A minibinder on the helical face of an Acinetobacter type VI secretion protein

The surface covered by the binder was largely helical, with a glycine-rich middle bordered by hydrophobic, amide and charged side chains. It belonged to a type VI secretion protein from Acinetobacter, and the binder was a helical miniprotein of 84 residues. All structures and binding effects described here were computed, and none was measured.

Target sequence: MPISQYVAFLAFFICMTTYASESDDMDHHQKSAQEYLHNYGIAYCLSKAEHYREEAGIAMGGYFQLGQHGIDAQQHVRAYIDRQLEEHLGGYKNSPMQAYLMRCLEISYSEEYREHVADVLDHFKD

Starting binder sequence: SVATLLRQSSPRERAALKQAQKEAKEALKGLKTAEEKKKAIREVFAKVSKEHPEAAEVLETLENVLLGYVSIGDYEKLQEILDM

Modelled complex:
């Protein structure tokens, strides 16, 4: 049952309608957009593993809609994730694909990825 | 957003997206369950993506959005996106 996907999908939509002031709206909008594009990229990372592919795809669609970002922004994030996975493949026994969850979590907590997402949003806004 | 996707897509990519929207609307007629609807969407997008490999990424993006709305049962949004 994809209840966690329902909750994340609905909660993000509801949050976009709660802005209270112009200054607060701008700050919340920027943080939410960064969070949604960040999470889009992690869903993309997990989608590389067959085991996660369906649920990750649904998450990618949800974060794409919530983030209001365009195809250019997501293409840059996908390329970054692809490079990170290529650089980290091949150290883990005989099948680095078994470590997709671990690798994607490591990327998600990295300062470099967070800065990359912020940079993409600054340069490729729609 | 899908509106942005349609605006940013090349003419050939947009034609593939419009074909997929049209075929998905037809394939969804009469289907009752979310599982049937998701299967129909996947089959349509697999077919259109094979016919238009140059549009594979934009087709995947639209497919993911449609599957998401089916999964949460937001059929008004699903129809809105298909009619866009």
């Amino acid at each position: 049952m994809p209840i966690s996907q329902y909750v994340a999908f609905l909660a993000f939509f509801i949050c976009m309608t709660t802005y209270a002031s112009e200054s607060d709206d701008m700050d919340h909008h920027q943080k939410s957009a960064q969070e949604y594009l960040h999470n889009y990229g992690i869903a993309y990372c997990l989608s590389k593993a067959e085991h996660y592919r369906e649920e990750a795809g649904i998450a990618m669609g949800g974060y794409f809609q919530l983030g209001q970002h365009g195809i250019d922004a997501q293409q840059h994030v996908r390329a970054y994730i692809d490079r990170q996975l290529e650089e980290h493949l091949g150290g883990y026994k005989n099948s680095p694909m078994q470590a997709y969850l671990m690798r994607c979590l490591e990327i998600s907590y990295s300062e470099e990825y967070r800065e990359h997402v912020a940079d993409v949003l600054d340069h490729f806004k729609d | 957003s899908v509106a942005t996707l349609l605006r940013q897509s090349s003419p050939r990519e947009r034609a593939a997206l419009k074909q997929a929207q049209k075929e998905a609307k037809e394939a969804l007629k009469g289907l009752k369950t979310a599982e049937e609807k998701k299967k129909a969407i996947r089959e349509v997008f697999a077919k259109v993506s094979k016919e238009h490999p140059e549009a594979a990424e934009v087709l995947e993006t639209l497919e993911n959005v449609l599957l998401g709305y089916v999964s949460i049962g937001d059929y008004e949004k699903l129809q809105e996106i298909l009619d866009m």

The binder's fourth helix lay across the target's Gly57, Gly61, Phe64 and Gln65 and reached Gln74, Gln75 and Arg78. Its first helix met the target's Gln65 and Ile71, and its third formed salt bridges with the target's Glu54. Each mutant was compared with the template, meaning the best design up to that point, which was initially the starting binder. All replacements were made in the binder.

Gln8 to Met and Tyr69 to Phe were examined together, and predicted binding was diminished. Gln8 had hydrogen-bonded to the backbone of the target's Ile71, whereas Met found no lasting partner. Phe69 still rested against the target's Gln65 but lacked the hydroxyl needed for tyrosine's hydrogen bond. Binder Thr61 also lost its bond to target Gln74. The loss of polar pairing was a plausible cause.

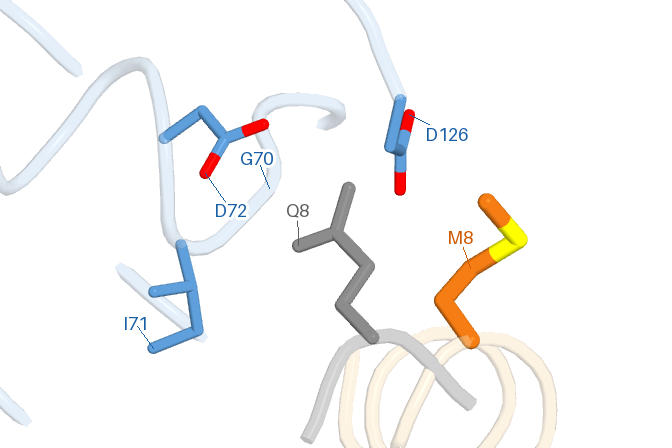
Gln8 to Met near the target's Gly70, Ile71, Asp72 and Asp126, with the old side chain gray, the new one orange and target residues blue. Here and below, any dashes link polar atoms that lie close in one sampled model; the text follows the consensus of the predictions, so the two can differ.

The mutant with Gln8 to Glu and Tyr69 to Leu was judged worse than the template in predicted binding. Glutamate resembles glutamine in shape but has no amide hydrogen to donate, and it only grazed the target's Gly70 and Ile71. Leu69 kept neither the hydrogen bond nor the packing that tyrosine had made with the target's Gln65.

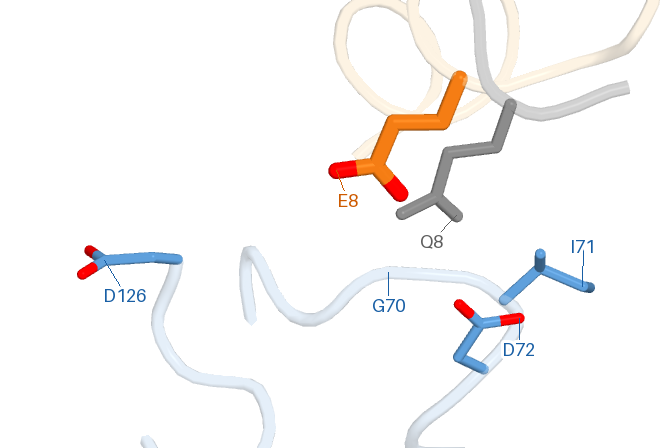
Gln8 to Glu near the target's Gly70, Ile71, Asp72 and Asp126.

Carrying Ser1 to Leu and Asn64 to Gln, the binder was predicted to underperform the template by a wide margin. Ser1 had lightly brushed the target around Phe64 and Gln65, and Asn64 had lain against the target's Gly57. The mutant could not be placed reliably, so its contacts offered no explanation.

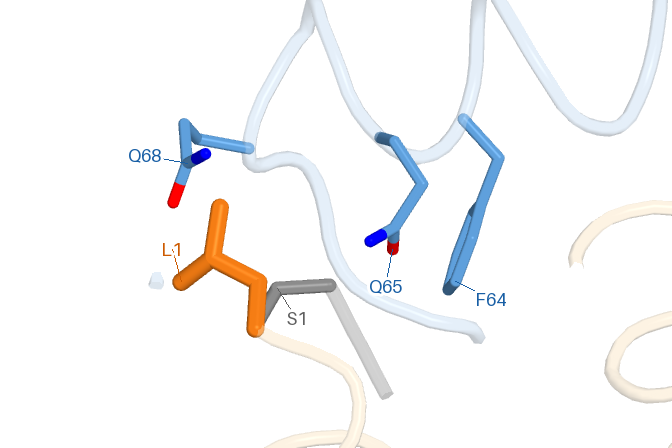
Ser1 to Leu, overlaid on the template's pose, beside the target's Phe64, Gln65 and Gln68.

After Val2 to Lys and Arg42 to Glu, the modelled interface was far less stable, and its geometry was uncertain. Val2 had made a backbone hydrogen bond to the target's Gln65, and Arg42 a salt bridge with the target's Glu54. Putting one carboxylate opposite another may have been costly, although the lysine could also have contributed.

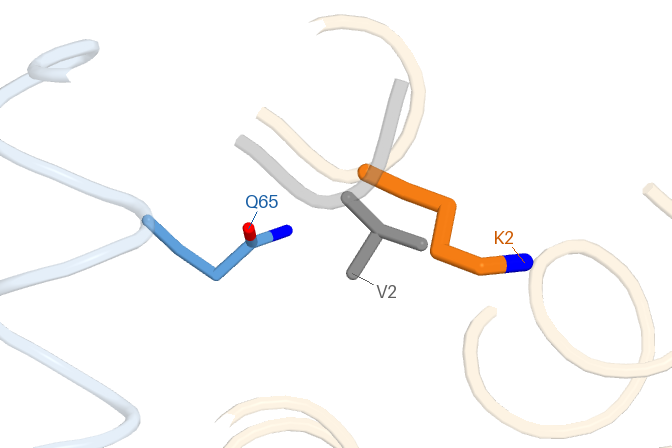
Val2 to Lys, overlaid on the template's pose, beside the target's Gln65.

Thr61 to Ile with Asn64 to Gly was expected to lower affinity sharply. Isoleucine preserved threonine's contact with the target's Phe64 but could not hydrogen-bond to the target's Gln74. Gly64 had no side chain to lay against the target's Gly57, and glycine also tends to weaken helices. Binder Leu67 gained contact with target Ile58, while binder Lys38 lost its salt bridge to target Glu54.

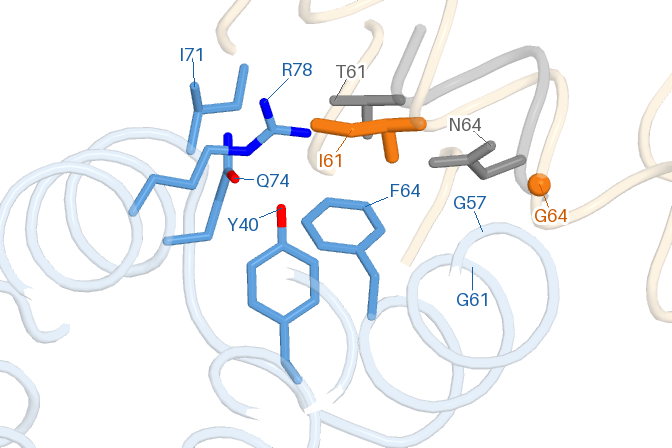
Thr61 to Ile and Asn64 to Gly with the target's Gly57, Gly61, Phe64 and Gln74.

Val2 to His with Ser71 to Trp was flagged for a predicted loss of affinity. His2 kept the backbone bond to the target's Gln65, and Trp71 leaned on the target's Ile58, which serine had scarcely reached. Binder Thr61 again lost its bond to target Gln74, but the contacts gave no clear reason for the decline.

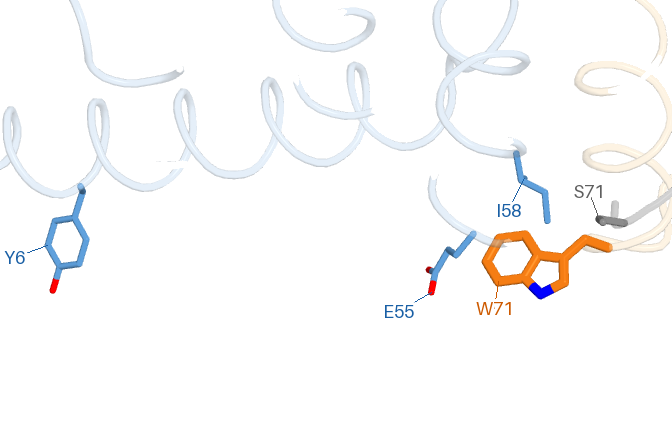
Ser71 to Trp near the target's Tyr6, Glu55 and Ile58.

When Val2 to Pro was combined with Tyr69 to Leu, computed binding was weakened. Proline, which has no backbone amide hydrogen, touched the target's Gln65 without valine's hydrogen bond. Leu69 gave up tyrosine's bond to the same residue and made only slight contact. A new salt bridge from binder Arg7 to target Asp126 apparently did not compensate.

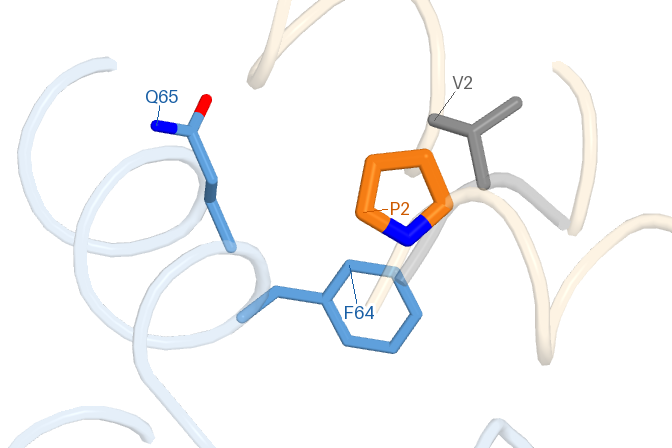
Val2 to Pro beside the target's Phe64 and Gln65.

The mutant bearing Gln8 to Asn and Ser71 to Asp was rated below the template in predicted binding. Asparagine retained an amide but, perhaps because it is shorter, missed the backbone of the target's Ile71 and merely brushed the target's Asp126. Asp71 made closer contact than serine with the target's Ile58, a hydrophobic neighbor ill suited to a charge. The bond from binder Thr61 to target Gln74 was absent.

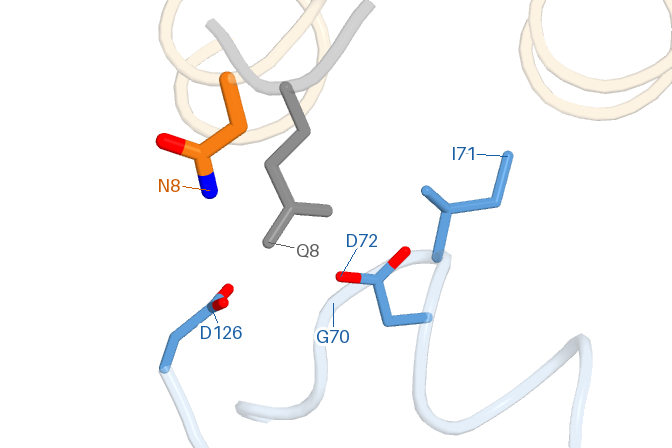
Gln8 to Asn near the target's Gly70, Ile71, Asp72 and Asp126.

With Asn64 to His and Val65 to Phe, the binder fell far short of the template in predicted binding, and no dependable arrangement emerged. Asn64 had rested on the target's Gly57, and Val65 on the target's Gly61 and Gln65. Glycines let a neighboring helix approach closely, so two rings in this space may have caused crowding.

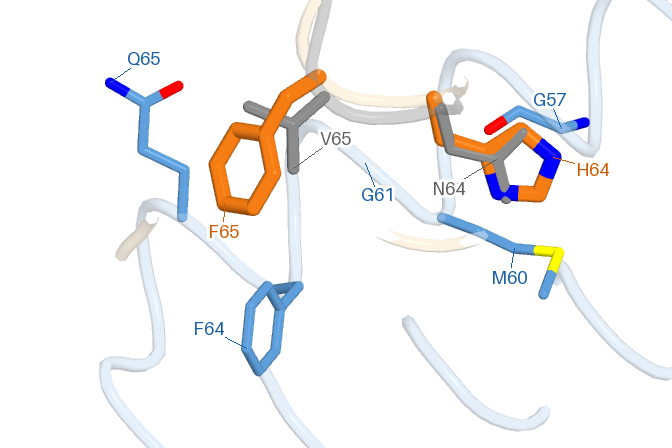
Asn64 to His and Val65 to Phe, facing the target's Gly57, Met60, Gly61, Phe64 and Gln65.

Following Glu57 to Trp and Thr61 to Arg, the interface was predicted to be much less stable. Glu57 had hydrogen-bonded to the target's Gln75, while Thr61 had fitted against the target's Phe64 and bonded to its Gln74. The mutant had no trustworthy pose. Two large side chains one helical turn apart may have been too much to accommodate.

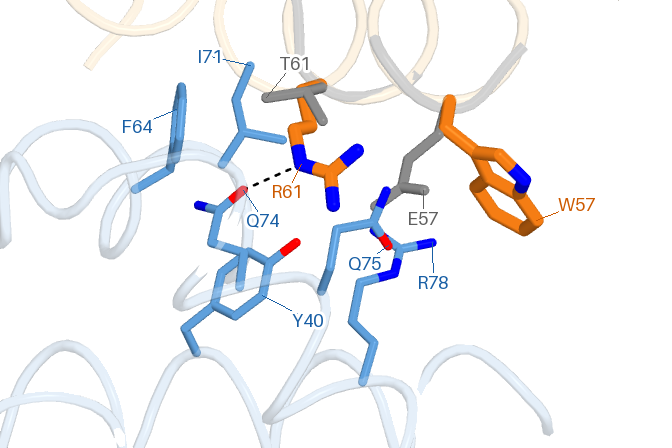
Glu57 to Trp and Thr61 to Arg with the target's Phe64, Ile71, Gln74, Gln75 and Arg78.

Gln8 to Arg with Glu57 to Lys was expected to reduce affinity. Arg8 exchanged the bond to the target's Ile71 backbone for a salt bridge with the target's Asp126. Lys57 stayed against the target's Gln75 but lost glutamate's hydrogen bond, and its charge may have been unwelcome near the target's Arg78. Binder Thr61 also let go of target Gln74.

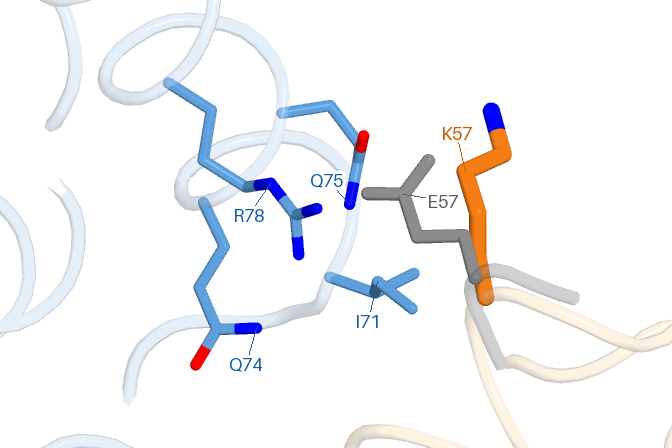
Glu57 to Lys near the target's Ile71, Gln74, Gln75 and Arg78.

Ala16 to Val with Arg42 to Lys registered as roughly neutral for predicted affinity, and the template was retained. Position 16 made no sustained contact with the target in either form. Lysine preserved arginine's salt bridge to the target's Glu54, suggesting that either positive side chain could serve. Binder Ser1 also settled against target Gln68.

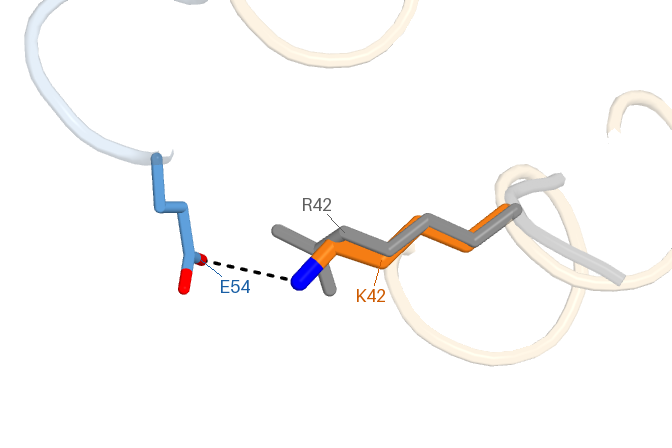
Arg42 to Lys opposite the target's Glu54.

Ser1 to Asn and Glu57 to Tyr were examined together, and predicted binding was greatly enhanced. Where serine had made only glancing contacts, Asn1 lay against the target's Gln65 and formed a backbone-to-backbone hydrogen bond with the target's Phe64. Tyr57 gave up glutamate's bond to the target's Gln75 but spread over the target's Ile71, Gln75 and Arg78, and it hydrogen-bonded to Gln74 and the Ile71 backbone. A broad ring with a polar tip seemed well suited to this mixed surface, although the two replacements were never separated. Binder Thr61 lost its bond to target Gln74 here too, so that bond was evidently dispensable in this setting. This mutant became the template.

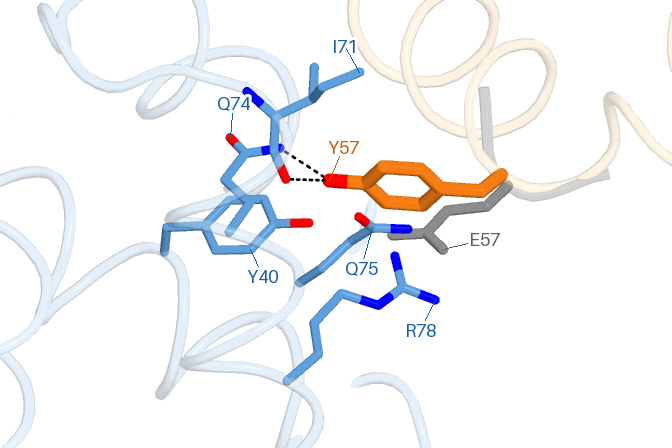
Glu57 to Tyr among the target's Tyr40, Ile71, Gln74, Gln75 and Arg78.

The mutant with Leu5 to Phe and Asn64 to Tyr was judged far worse than the new template in predicted binding. Phe5 added the target's Ile71 to leucine's contact with Phe64, and Tyr64 reached beyond the target's Gly57 to Met60. Binder Asn1 and Val65 also gained contacts, but Tyr57 lost its bond to the target's Ile71 backbone. The extra bulk may have shifted the helices out of their earlier fit.

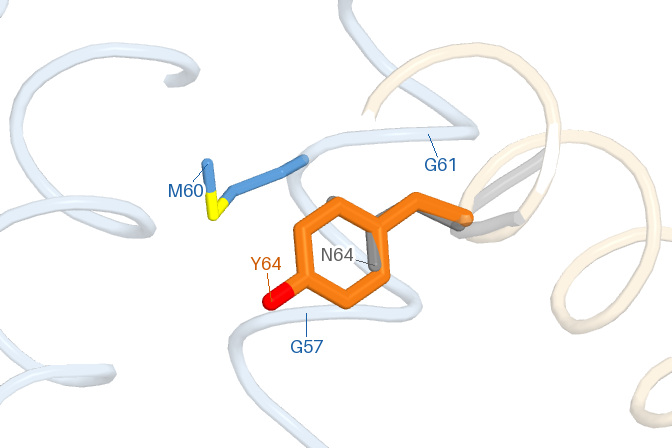
Asn64 to Tyr beside the target's Gly57, Met60 and Gly61.

Carrying Glu60 to Leu and Ser71 to Ala, the binder was predicted to trail the template badly. Leucine could not maintain glutamate's salt bridge with the target's Arg78, while Ala71, like serine, hardly reached the target's Ile58. Binder Tyr57 lost both its bond to the target's Ile71 and its packing against Ile71 and Gln75. The salt bridge may therefore have helped hold the nearby tyrosine in position.

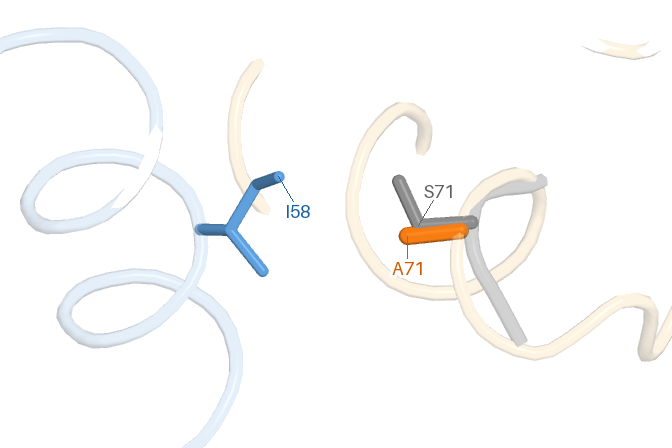
Ser71 to Ala near the target's Ile58, with the template overlaid on the mutant's pose.

After Glu60 to Ile and Leu67 to Met, the modelled interface was less stable. The salt bridge to the target's Arg78 disappeared again, and Met67, like leucine, stayed at the fringe near the target's Ile58. Binder Tyr57 lost its bond to the target's Ile71 backbone, and binder Tyr69 its packing against target Gln65. The recurring losses supported a role for the acid at position 60.

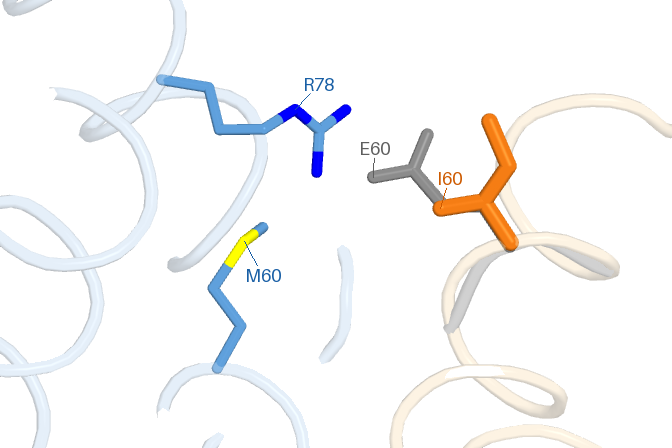
Glu60 to Ile near the target's Met60 and Arg78.

Ser49 to Gln with Gly68 to Trp was expected to raise affinity. Position 49 had no persistent target contact before or after. Gly68 had only skimmed the target's Ile58, whereas tryptophan covered the target's Ile58, Gly61, Gly62, Gln65 and Leu66. The indole plausibly filled a shallow hollow over the two glycines, though an indirect effect of Gln49 could not be excluded. Binder Lys38 lost its salt bridge to target Glu54. This mutant became the template.

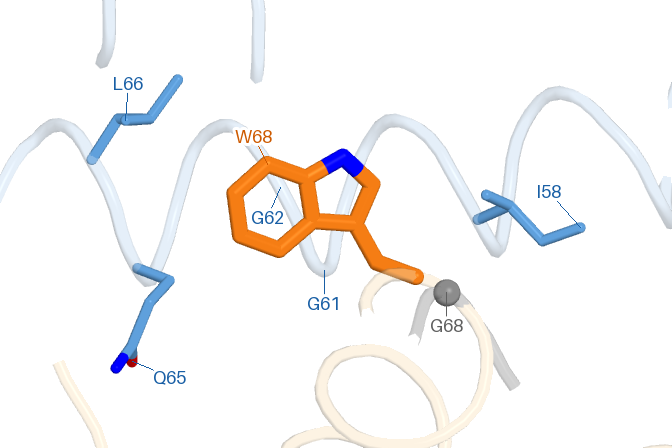
Gly68 to Trp over the target's Ile58, Gly61, Gly62, Gln65 and Leu66.

That template was the best design overall, carrying Ser1 to Asn, Ser49 to Gln, Glu57 to Tyr and Gly68 to Trp. Its interface was modelled with confidence, and its predicted binding was far better than that of the starting binder.

Final binder sequence: NVATLLRQSSPRERAALKQAQKEAKEALKGLKTAEEKKKAIREVFAKVQKEHPEAAYVLETLENVLLWYVSIGDYEKLQEILDM

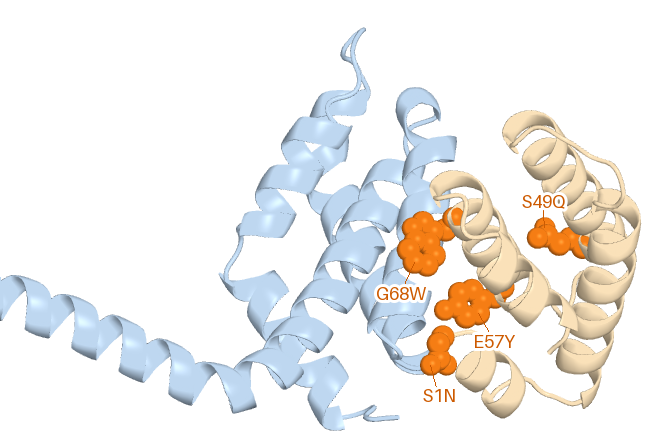
The whole final complex, with the target pale blue, the binder pale orange and the side chains that differ from the start as orange spheres.

The predictions favored a binder with aromatic side chains at two places on its fourth helix: Tyr57, combining packing and hydrogen bonds around the target's Ile71, Gln74, Gln75 and Arg78, and Trp68, covering the target's Gly61 and Gly62. Between them they favored the compact Thr61, Asn64 and Val65. Charge pairing called for an acid at binder position 60 opposite target Arg78, and Arg or Lys at binder position 42 opposite target Glu54. Binder Asn1, Val2 and Tyr69 supplied hydrogen bonds around the target's Phe64 and Gln65, with Leu5 resting against Phe64. Binder Gln8 reached the target's Ile71 backbone and, together with Arg7, engaged the target's Asp126.

Because replacements came in pairs, the cautions for each position remained inferences. The predictions argued against added bulk at binder positions 61, 64 and 65, glycine at 64, an acid at 42, and hydrophobic substitutes for the hydrogen-bonding or charged side chains at 8, 60 and 69. Large rings were favored where they covered open target surface while the principal polar contacts around them stayed in place.